Designing a minibinder against an actinomycete cyclophilin-like domain

The surface this binder covers is a patch of strands, loops and a short helical turn, where aromatic rings and prolines lie among charged side chains. It belongs to a cyclophilin-like domain-containing protein from Actinomycetes. All structures and binding effects here are computed predictions, and none has been measured.

Target sequence: MRIQISIGGERLTATLSEGAAVRDLVAQLPVTVYMVDHGQFEKTGRLPSPLSREGQPDGADPDVGDVGYYAPGNDLVLYYGDQSYFPGIVILGRLDGDAAQRLARLDGPVRARVEARDD

Starting binder sequence: SEEERRAAAVARLIVLKDRAKRIMARLREMVAAGDRSEELRELLQELRQIAYDFRDDFMIAYPEKQPDGLSDEYREFMSDVSEVMLAANR

The predicted pose of the binder on its target:
Amino acid sequence: MRIQISIGGERLTATLSEGAAVRDLVAQLPVTVYMVDHGQFEKTGRLPSPLSREGQPDGADPDVGDVGYYAPGNDLVLYYGDQSYFPGIVILGRLDGDAAQRLARLDGPVRARVEARDD
Amino acid sequence: SEEERRAAAVARLIVLKDRAKRIMARLREMVAAGDRSEELRELLQELRQIAYDFRDDFMIAYPEKQPDGLSDEYREFMSDVSEVMLAANR
């Protein structure tokens, strides 16, 4: 499953894994997410509806370019910096190409339009 | 200096942890009482911000990713926060 993220004049794409969390995300697209930066590692914004954590570990240690979900805050997270293990994170997929570097250069806060891709 | 920067982060972690424990205690009381007031929403938002701040300051204070650090104070605290927030959002 692929999505497009239109943010700060950039058009990014991401490739998402299979699973209940991803299906729940796609089911609520398109959405506009108001994103802010945290710790110079990520842009984070609240989703309209929660995603299933079925089959997911209690947390994750995200890598640069990961697309994540922080379940306790109901946040979509786009990672552009390395960080530590974080309880409550679900990894949904990866930003394509150089999207993480492009994302890192955008000043927050910023609105992101997230929509499913047919391809 | 780097030593001063790390010491400042450690001090901030102590403050963040103390404030989070007070918020978690209040959230637990509110959840048990079925209280879904604006206060619950405000405390959840503050606790969410504390979770991000604690992670950020922890990485400054202890820049190496280490299993011991993750299995001790950091992991226990962040897991408690996650559990309380999930319960309060139900």
């Amino acid at each position: 499953m692929r999505i497009q993220i239109s943010i700060g004049g950039e058009r990014l794409t991401a490739t998402l894994s299979e699973g209940a969390a991803v299906r729940d995300l796609v089911a609520q697209l398109p959405v506009t997410v108001y994103m802010v930066d945290h710790g110079q590692f990520e842009k984070t914004g609240r989703l309209p509806s929660p995603l299933s954590r079925e089959g997911q570990p209690d947390g994750a240690d995200p890598d640069v370019g990961d697309v994540g979900y922080y379940a306790p805050g109901n946040d979509l997270v786009l990672y552009y910096g390395d960080q530590s293990y974080f309880p409550g994170i679900v990894i949904l997929g990866r930003l394509d190409g150089d999207a993480a570097q492009r994302l890192a250069r955008l000043d927050g806060p910023v609105r992101a339009r997230v929509e499913a891709r047919d391809d | 200096s780097e030593e001063e920067r790390r010491a400042a982060a450690v001090a901030r972690l102590i403050v963040l942890k103390d404030r989070a424990k007070r918020i978690m205690a209040r959230l637990r009381e509110m959840v048990a009482a079925g209280d879904r007031s604006e206060e619950l929403r405000e405390l959840l938002q503050e606790l969410r911000q504390i979770a991000y701040d604690f992670r950020d300051d922890f990485m400054i204070a202890y820049p190496e990713k280490q299993p011991d650090g993750l299995s001790d104070e950091y992991r226990e605290f962040m897991s408690d926060v996650s559990e309380v927030m999930l319960a309060a959002n139900r």

The binder has 90 residues and meets the target mainly through helices 2 and 3. Each candidate is compared with the template, meaning the best design so far. Changes are always in the binder, and I label target residues as such.

The first candidate is K65Y, and predicted binding suffers. K65 sits in the loop between helices 2 and 3 and only grazes target S84. With tyrosine there, the binder has no reliable placement. So faint an original contact does little to explain the loss.

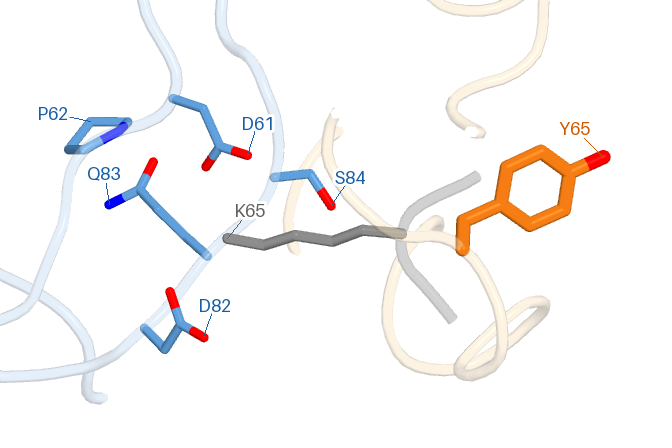
K65Y laid onto the template's pose near target Q83 and S84, with the old side chain gray, the new one orange and target residues blue. In every panel, a dashed line is a polar contact in that particular model; the description keeps to bonds found in a majority of the models.

After R55K, K65L and M78S, modelled binding moves sharply downward. R55, on helix 2, forms a salt bridge with target E42, hydrogen bonds to target Q83 and rests against target F86. M78, on helix 3, covers target F86 and P87. Lysine keeps the charge but loses arginine's flat bonding group, and serine gives up most of methionine's nonpolar bulk. No dependable pose emerges, and any of the three changes could contribute.

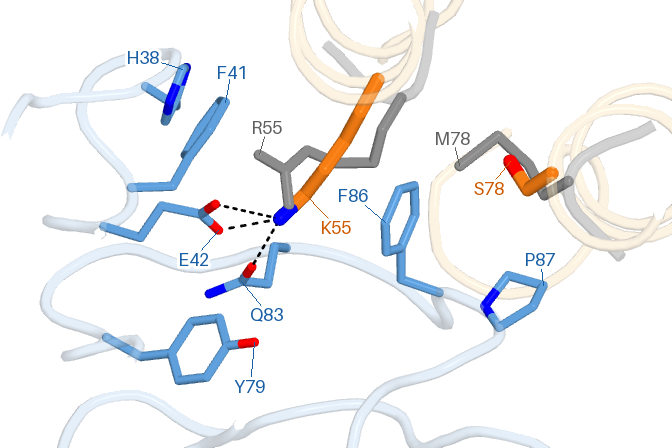
R55K and M78S with target E42, Q83, F86 and P87.

The Q49P variant's predicted affinity is about the same as the template's. Q49, on helix 2, just brushes target H38, and the proline makes no lasting contact. Proline usually strains a helix, so the tolerance is surprising, but there is little interaction to lose. The template keeps glutamine.

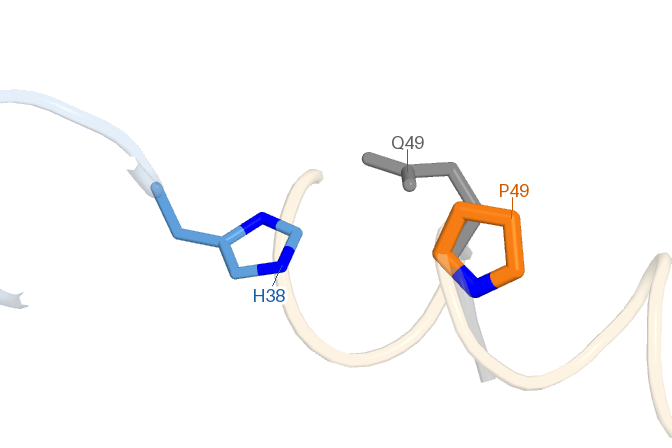
Q49P beside target H38.

When K65P, S82D and L86E are modelled together, the complex is strongly destabilized. On helix 3, S82 lies against target P87, and L86 against target R53, A71 and P72. The variant cannot be placed with confidence. Putting two acids on a largely nonpolar patch may be costly, though proline also restricts the loop at 65.

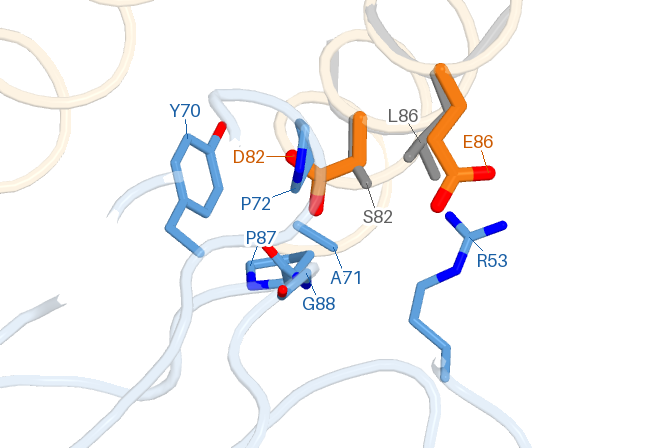
S82D and L86E laid onto the template's pose near target R53, A71, P72 and P87.

My guess from the prediction is that Y74I weakens binding. Y74, on helix 3, hydrogen bonds to the backbone of target Y85, and with isoleucine the pose becomes uncertain. A shorter, branched side chain can neither make that bond nor offer a flat ring, and this candidate cannot tell us which matters.

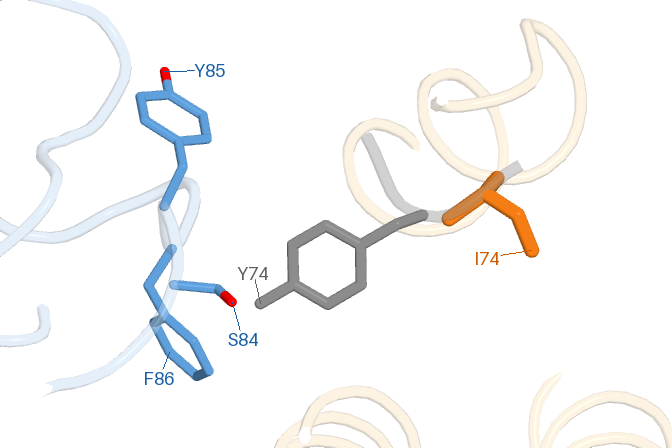
Y74I laid onto the template's pose near target S84, Y85 and F86.

Introduce M59R and what you get is an improvement in predicted binding. M59, on helix 2, packs against target F41 and Q83. Arginine keeps the F41 contact and adds hydrogen bonds to target Q83 and the backbone of target D82. It probably suits this spot because its stem can pack while its tip reaches polar partners. Elsewhere, binder A51 gains contact with target F86, while some contacts lapse, including the bond from binder R55 to target Q83. M59R goes into the template.

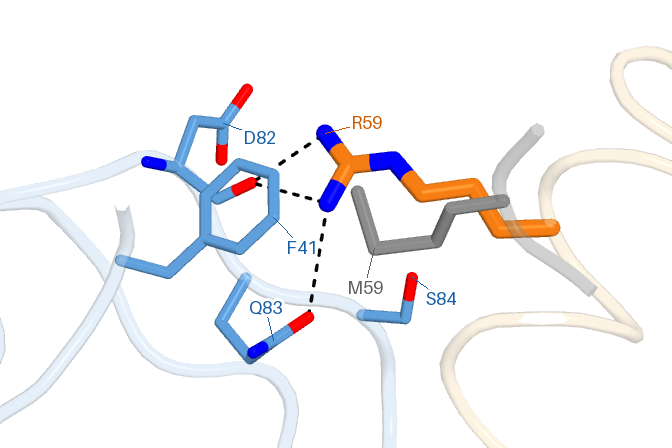
M59R with target F41, D82, Q83 and S84.

With Y52M, R75Y and S79M, predicted binding suffers badly. Y52, on helix 2, nestles among target H38, Y70 and F86 and hydrogen bonds to target D75. On helix 3, R75 bonds to and lies along target Y85, while S79 hardly reaches target P87. The model finds no convincing arrangement for the variant. I suspect the loss of Y52's ring and hydroxyl, but that change is not tested alone.

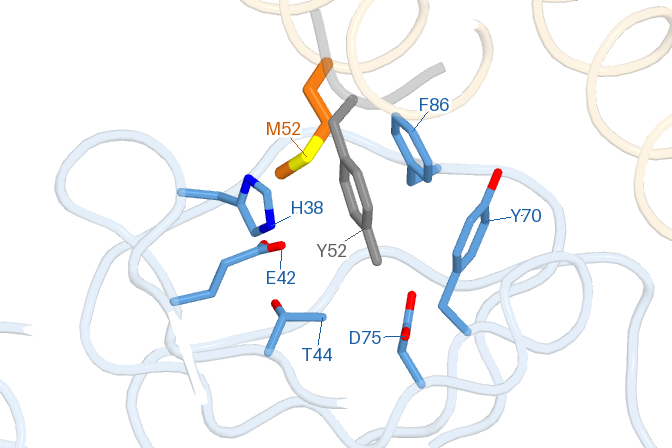
Y52M with target H38, T44, Y70, D75 and F86.

Per the model, D56L, S79F and S82A send binding steeply downward. D56, on helix 2, only skims target Q83, and leucine finds no stable partner. F79 now packs against target D58, Y85 and P87, and A82 against target P72. These contacts do not explain the decline, which is a useful reminder that touching more of the target need not help.

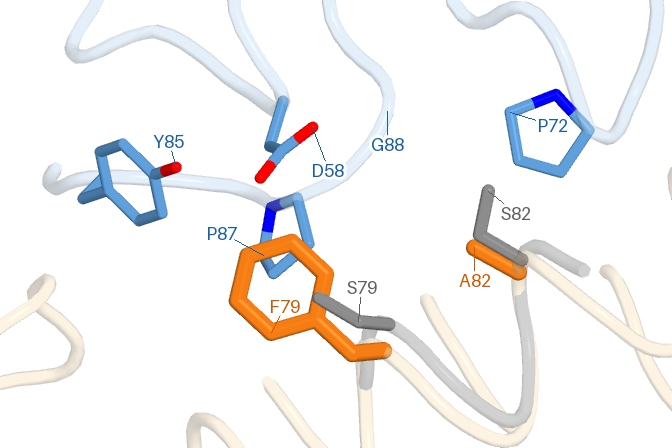
S79F and S82A with target D58, P72, Y85 and P87.

The predicted affinity of the R6E, Y74F and L86Y variant increases greatly. Position 6, on helix 1, has no persistent target contact either way. F74 gives up tyrosine's bond to the backbone of target Y85 but packs against target F86 and P87, which suggests the hydroxyl is dispensable if the ring stays. Y86 reaches the target loop at P50, L51 and S52, whereas leucine sat on target A71 and P72.

The pose also shifts. Binder A51 now makes a backbone hydrogen bond to target Y70 and touches target P72, and binder Y52 bonds to target T44, while both leave target F86. The gain may come from this reseating, and no single change can claim it. All three join M59R in the template.

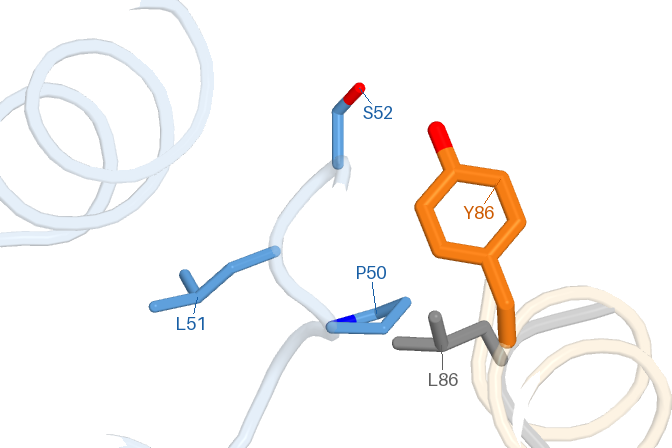
L86Y with target P50, L51 and S52, the old binder laid onto the new pose.

When Y52E, R55F and F74Q are modelled, the complex is severely destabilized, with no trustworthy pose. Glutamate replaces a ring that bonds to target T44 and D75, and could repel that aspartate. Phenylalanine cannot keep R55's salt bridge to target E42, and glutamine removes the ring lying on target F86 and P87. Each is a plausible cause.

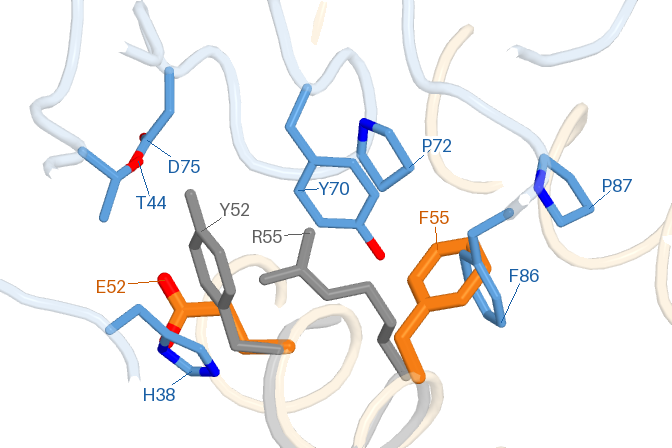
Y52E and R55F laid onto the template's pose near target T44, Y70, D75 and F86.

Going by the prediction, R90W weakens binding a great deal. R90, the binder's last residue, leans on target P50, and tryptophan holds no steady contact. A large ring might seem a natural partner for proline, but the flexible arginine apparently fits better. One lost contact hardly accounts for so large a drop.

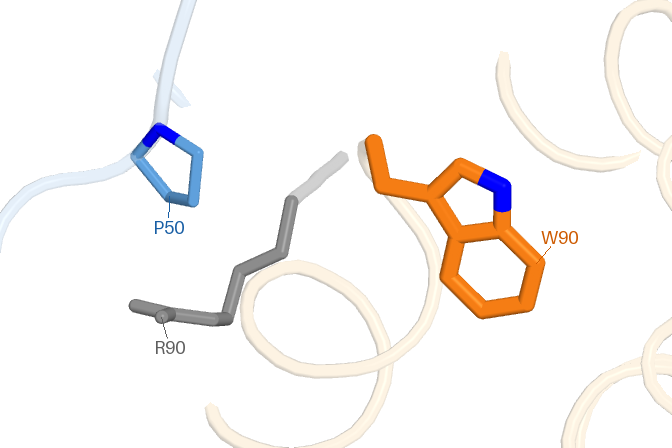
R90W near target P50.

Introduce R19E and you get a large decline in computed binding. Neither residue at this helix 1 position keeps contact with the target, yet the pose shifts. Binder A51 loses target Y70 and P72, and binder Y52 loses its bond to target T44, despite new contacts elsewhere. The charge reversal may act indirectly through the binder's fold or overall electrostatics, but the contacts cannot establish that.

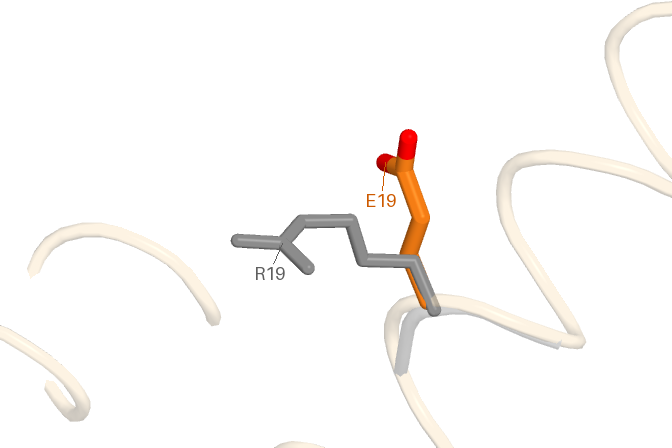
R19E with the old binder laid onto the new pose and no target residue close enough to draw.

As for R55V, predicted binding suffers heavily. In the template, R55 pairs with target E42 and packs against target Y70 and F86. Valine is too short and nonpolar to do the same, and the binder finds no settled position. This isolates position 55 and supports a need for arginine's reach and charge, consistent with the earlier candidates carrying lysine or phenylalanine.

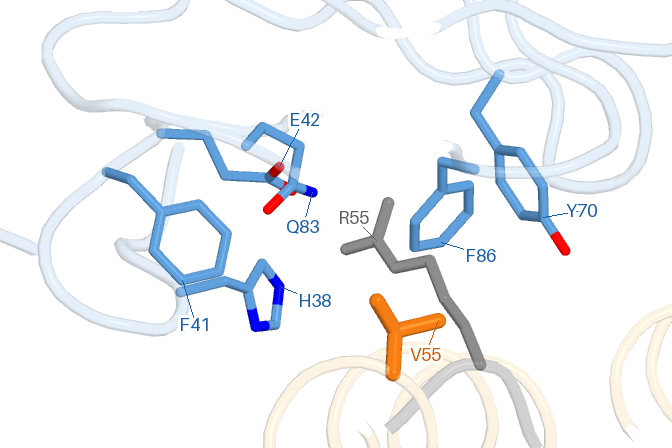
R55V with target E42, Y70 and F86.

After R48K, M78E and S82E, modelled binding moves far downward. K48, on helix 2, preserves the salt bridge to target D75, and E82 gains one with target R53. E78 stays against target F86 and P87 but loses target P72, and binder A51 loses its bond to target Y70. A charge on that nonpolar patch may cost more than the new salt bridge repays, though the effects cannot be separated.

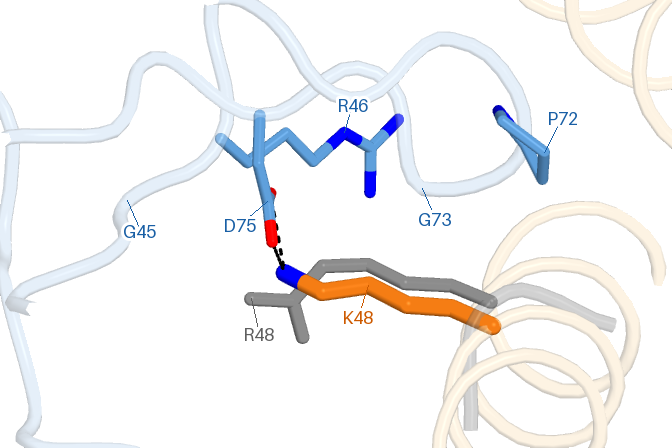
R48K with target R46, G73 and D75.

The Q45L variant's predicted affinity decreases sharply. Q45, on helix 2, hydrogen bonds to target R46, which leucine scarcely touches. The pose shifts, again costing binder A51 its hold on target Y70 and P72, and binder Y52 its bond to target T44. I infer that this polar contact helps keep helix 2 seated.

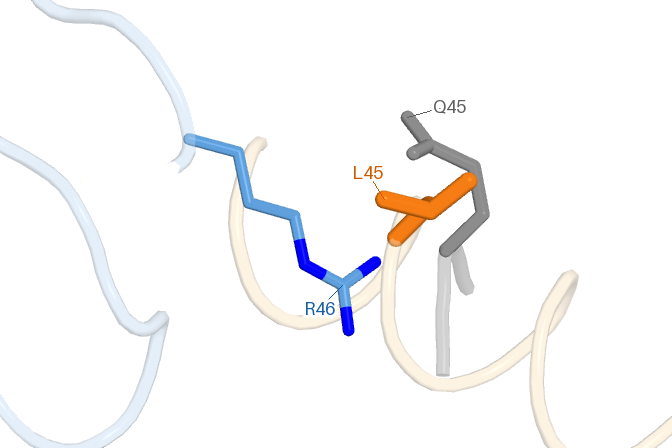
Q45L beside target R46.

When S79Q, S82Q and Y86R are modelled, the complex is greatly destabilized and its geometry is uncertain. S79 barely reaches target R53, while S82 fits against target R53 and A71, where glutamine may be too bulky. Arginine at 86 removes the ring that covers target P50, L51 and S52 and brings positive charge near target R53. Crowding, lost packing or repulsion could each play a part.

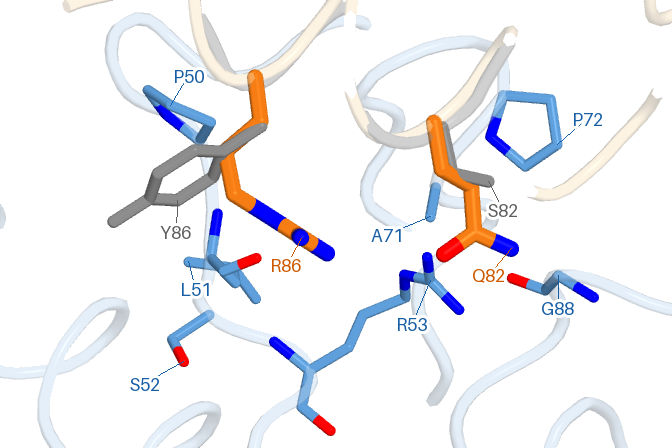
S82Q and Y86R laid onto the template's pose near target P50, L51, S52, R53 and A71.

My reading of the prediction is that D56N, P67L and F74L weaken binding greatly. D56 hydrogen bonds to target H38, whereas asparagine only brushes target G39 and F41. In the loop, L67 keeps proline's contact with target Y85 and adds target F86, but L74 loses the hold phenylalanine had on target F86 and P87. The pose shifts, and the same A51 and Y52 contacts disappear. Blame is shared among possible causes, though the result fits a preference for a ring at 74.

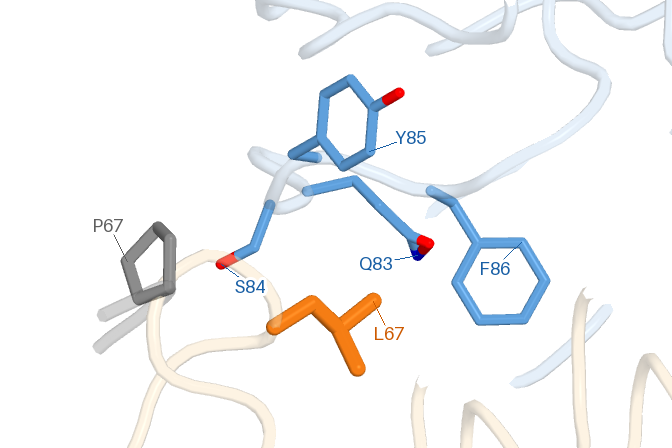
P67L with target S84, Y85 and F86, the old binder laid onto the new pose.

The best design overall carries R6E, M59R, Y74F and L86Y. It is predicted to bind far better than the start, with a confidently modelled interface.

Final binder sequence: SEEEREAAAVARLIVLKDRAKRIMARLREMVAAGDRSEELRELLQELRQIAYDFRDDFRIAYPEKQPDGLSDEFREFMSDVSEVMYAANR

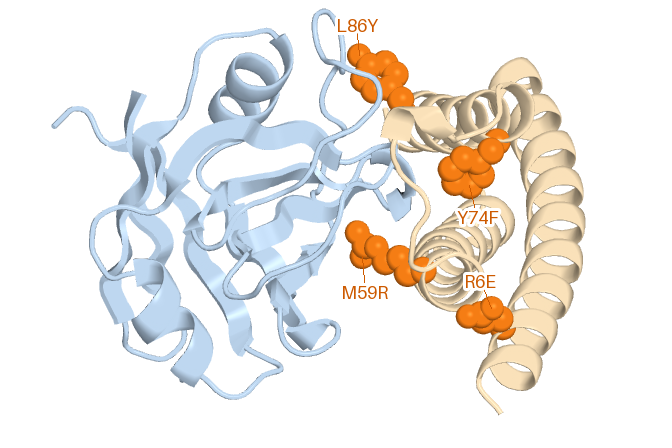
The whole final complex, with the target pale blue, the binder pale orange and side chains that differ from the start as orange spheres.

On helix 2, the predictions favor polar side chains with specific partners: Q45 for target R46, a positive charge at 48 for target D75, R55 for target E42, D56 for target H38, and R59 for target Q83 and S84. Among these, Y52 both packs and bonds to target T44 and D75, while little A51 sits close to target Y70 and P72. Single changes give the clearest support for positions 45, 55 and 59.

On helix 3, they favor nonpolar and aromatic packing: a ring at 74 and methionine at 78 over target F86 and P87, a small residue at 82, and tyrosine at 86 against target P50 to S52. R75 adds a salt bridge to target D58. Much of this evidence comes from combined changes, so it is less certain.

The predictions argue against aliphatic replacements at 45, 55 or 74, acids at 78, 82 or 86, and larger side chains at 79. They also favor leaving R19, K65 and R90 alone, since even residues with little or no target contact can matter to predicted binding.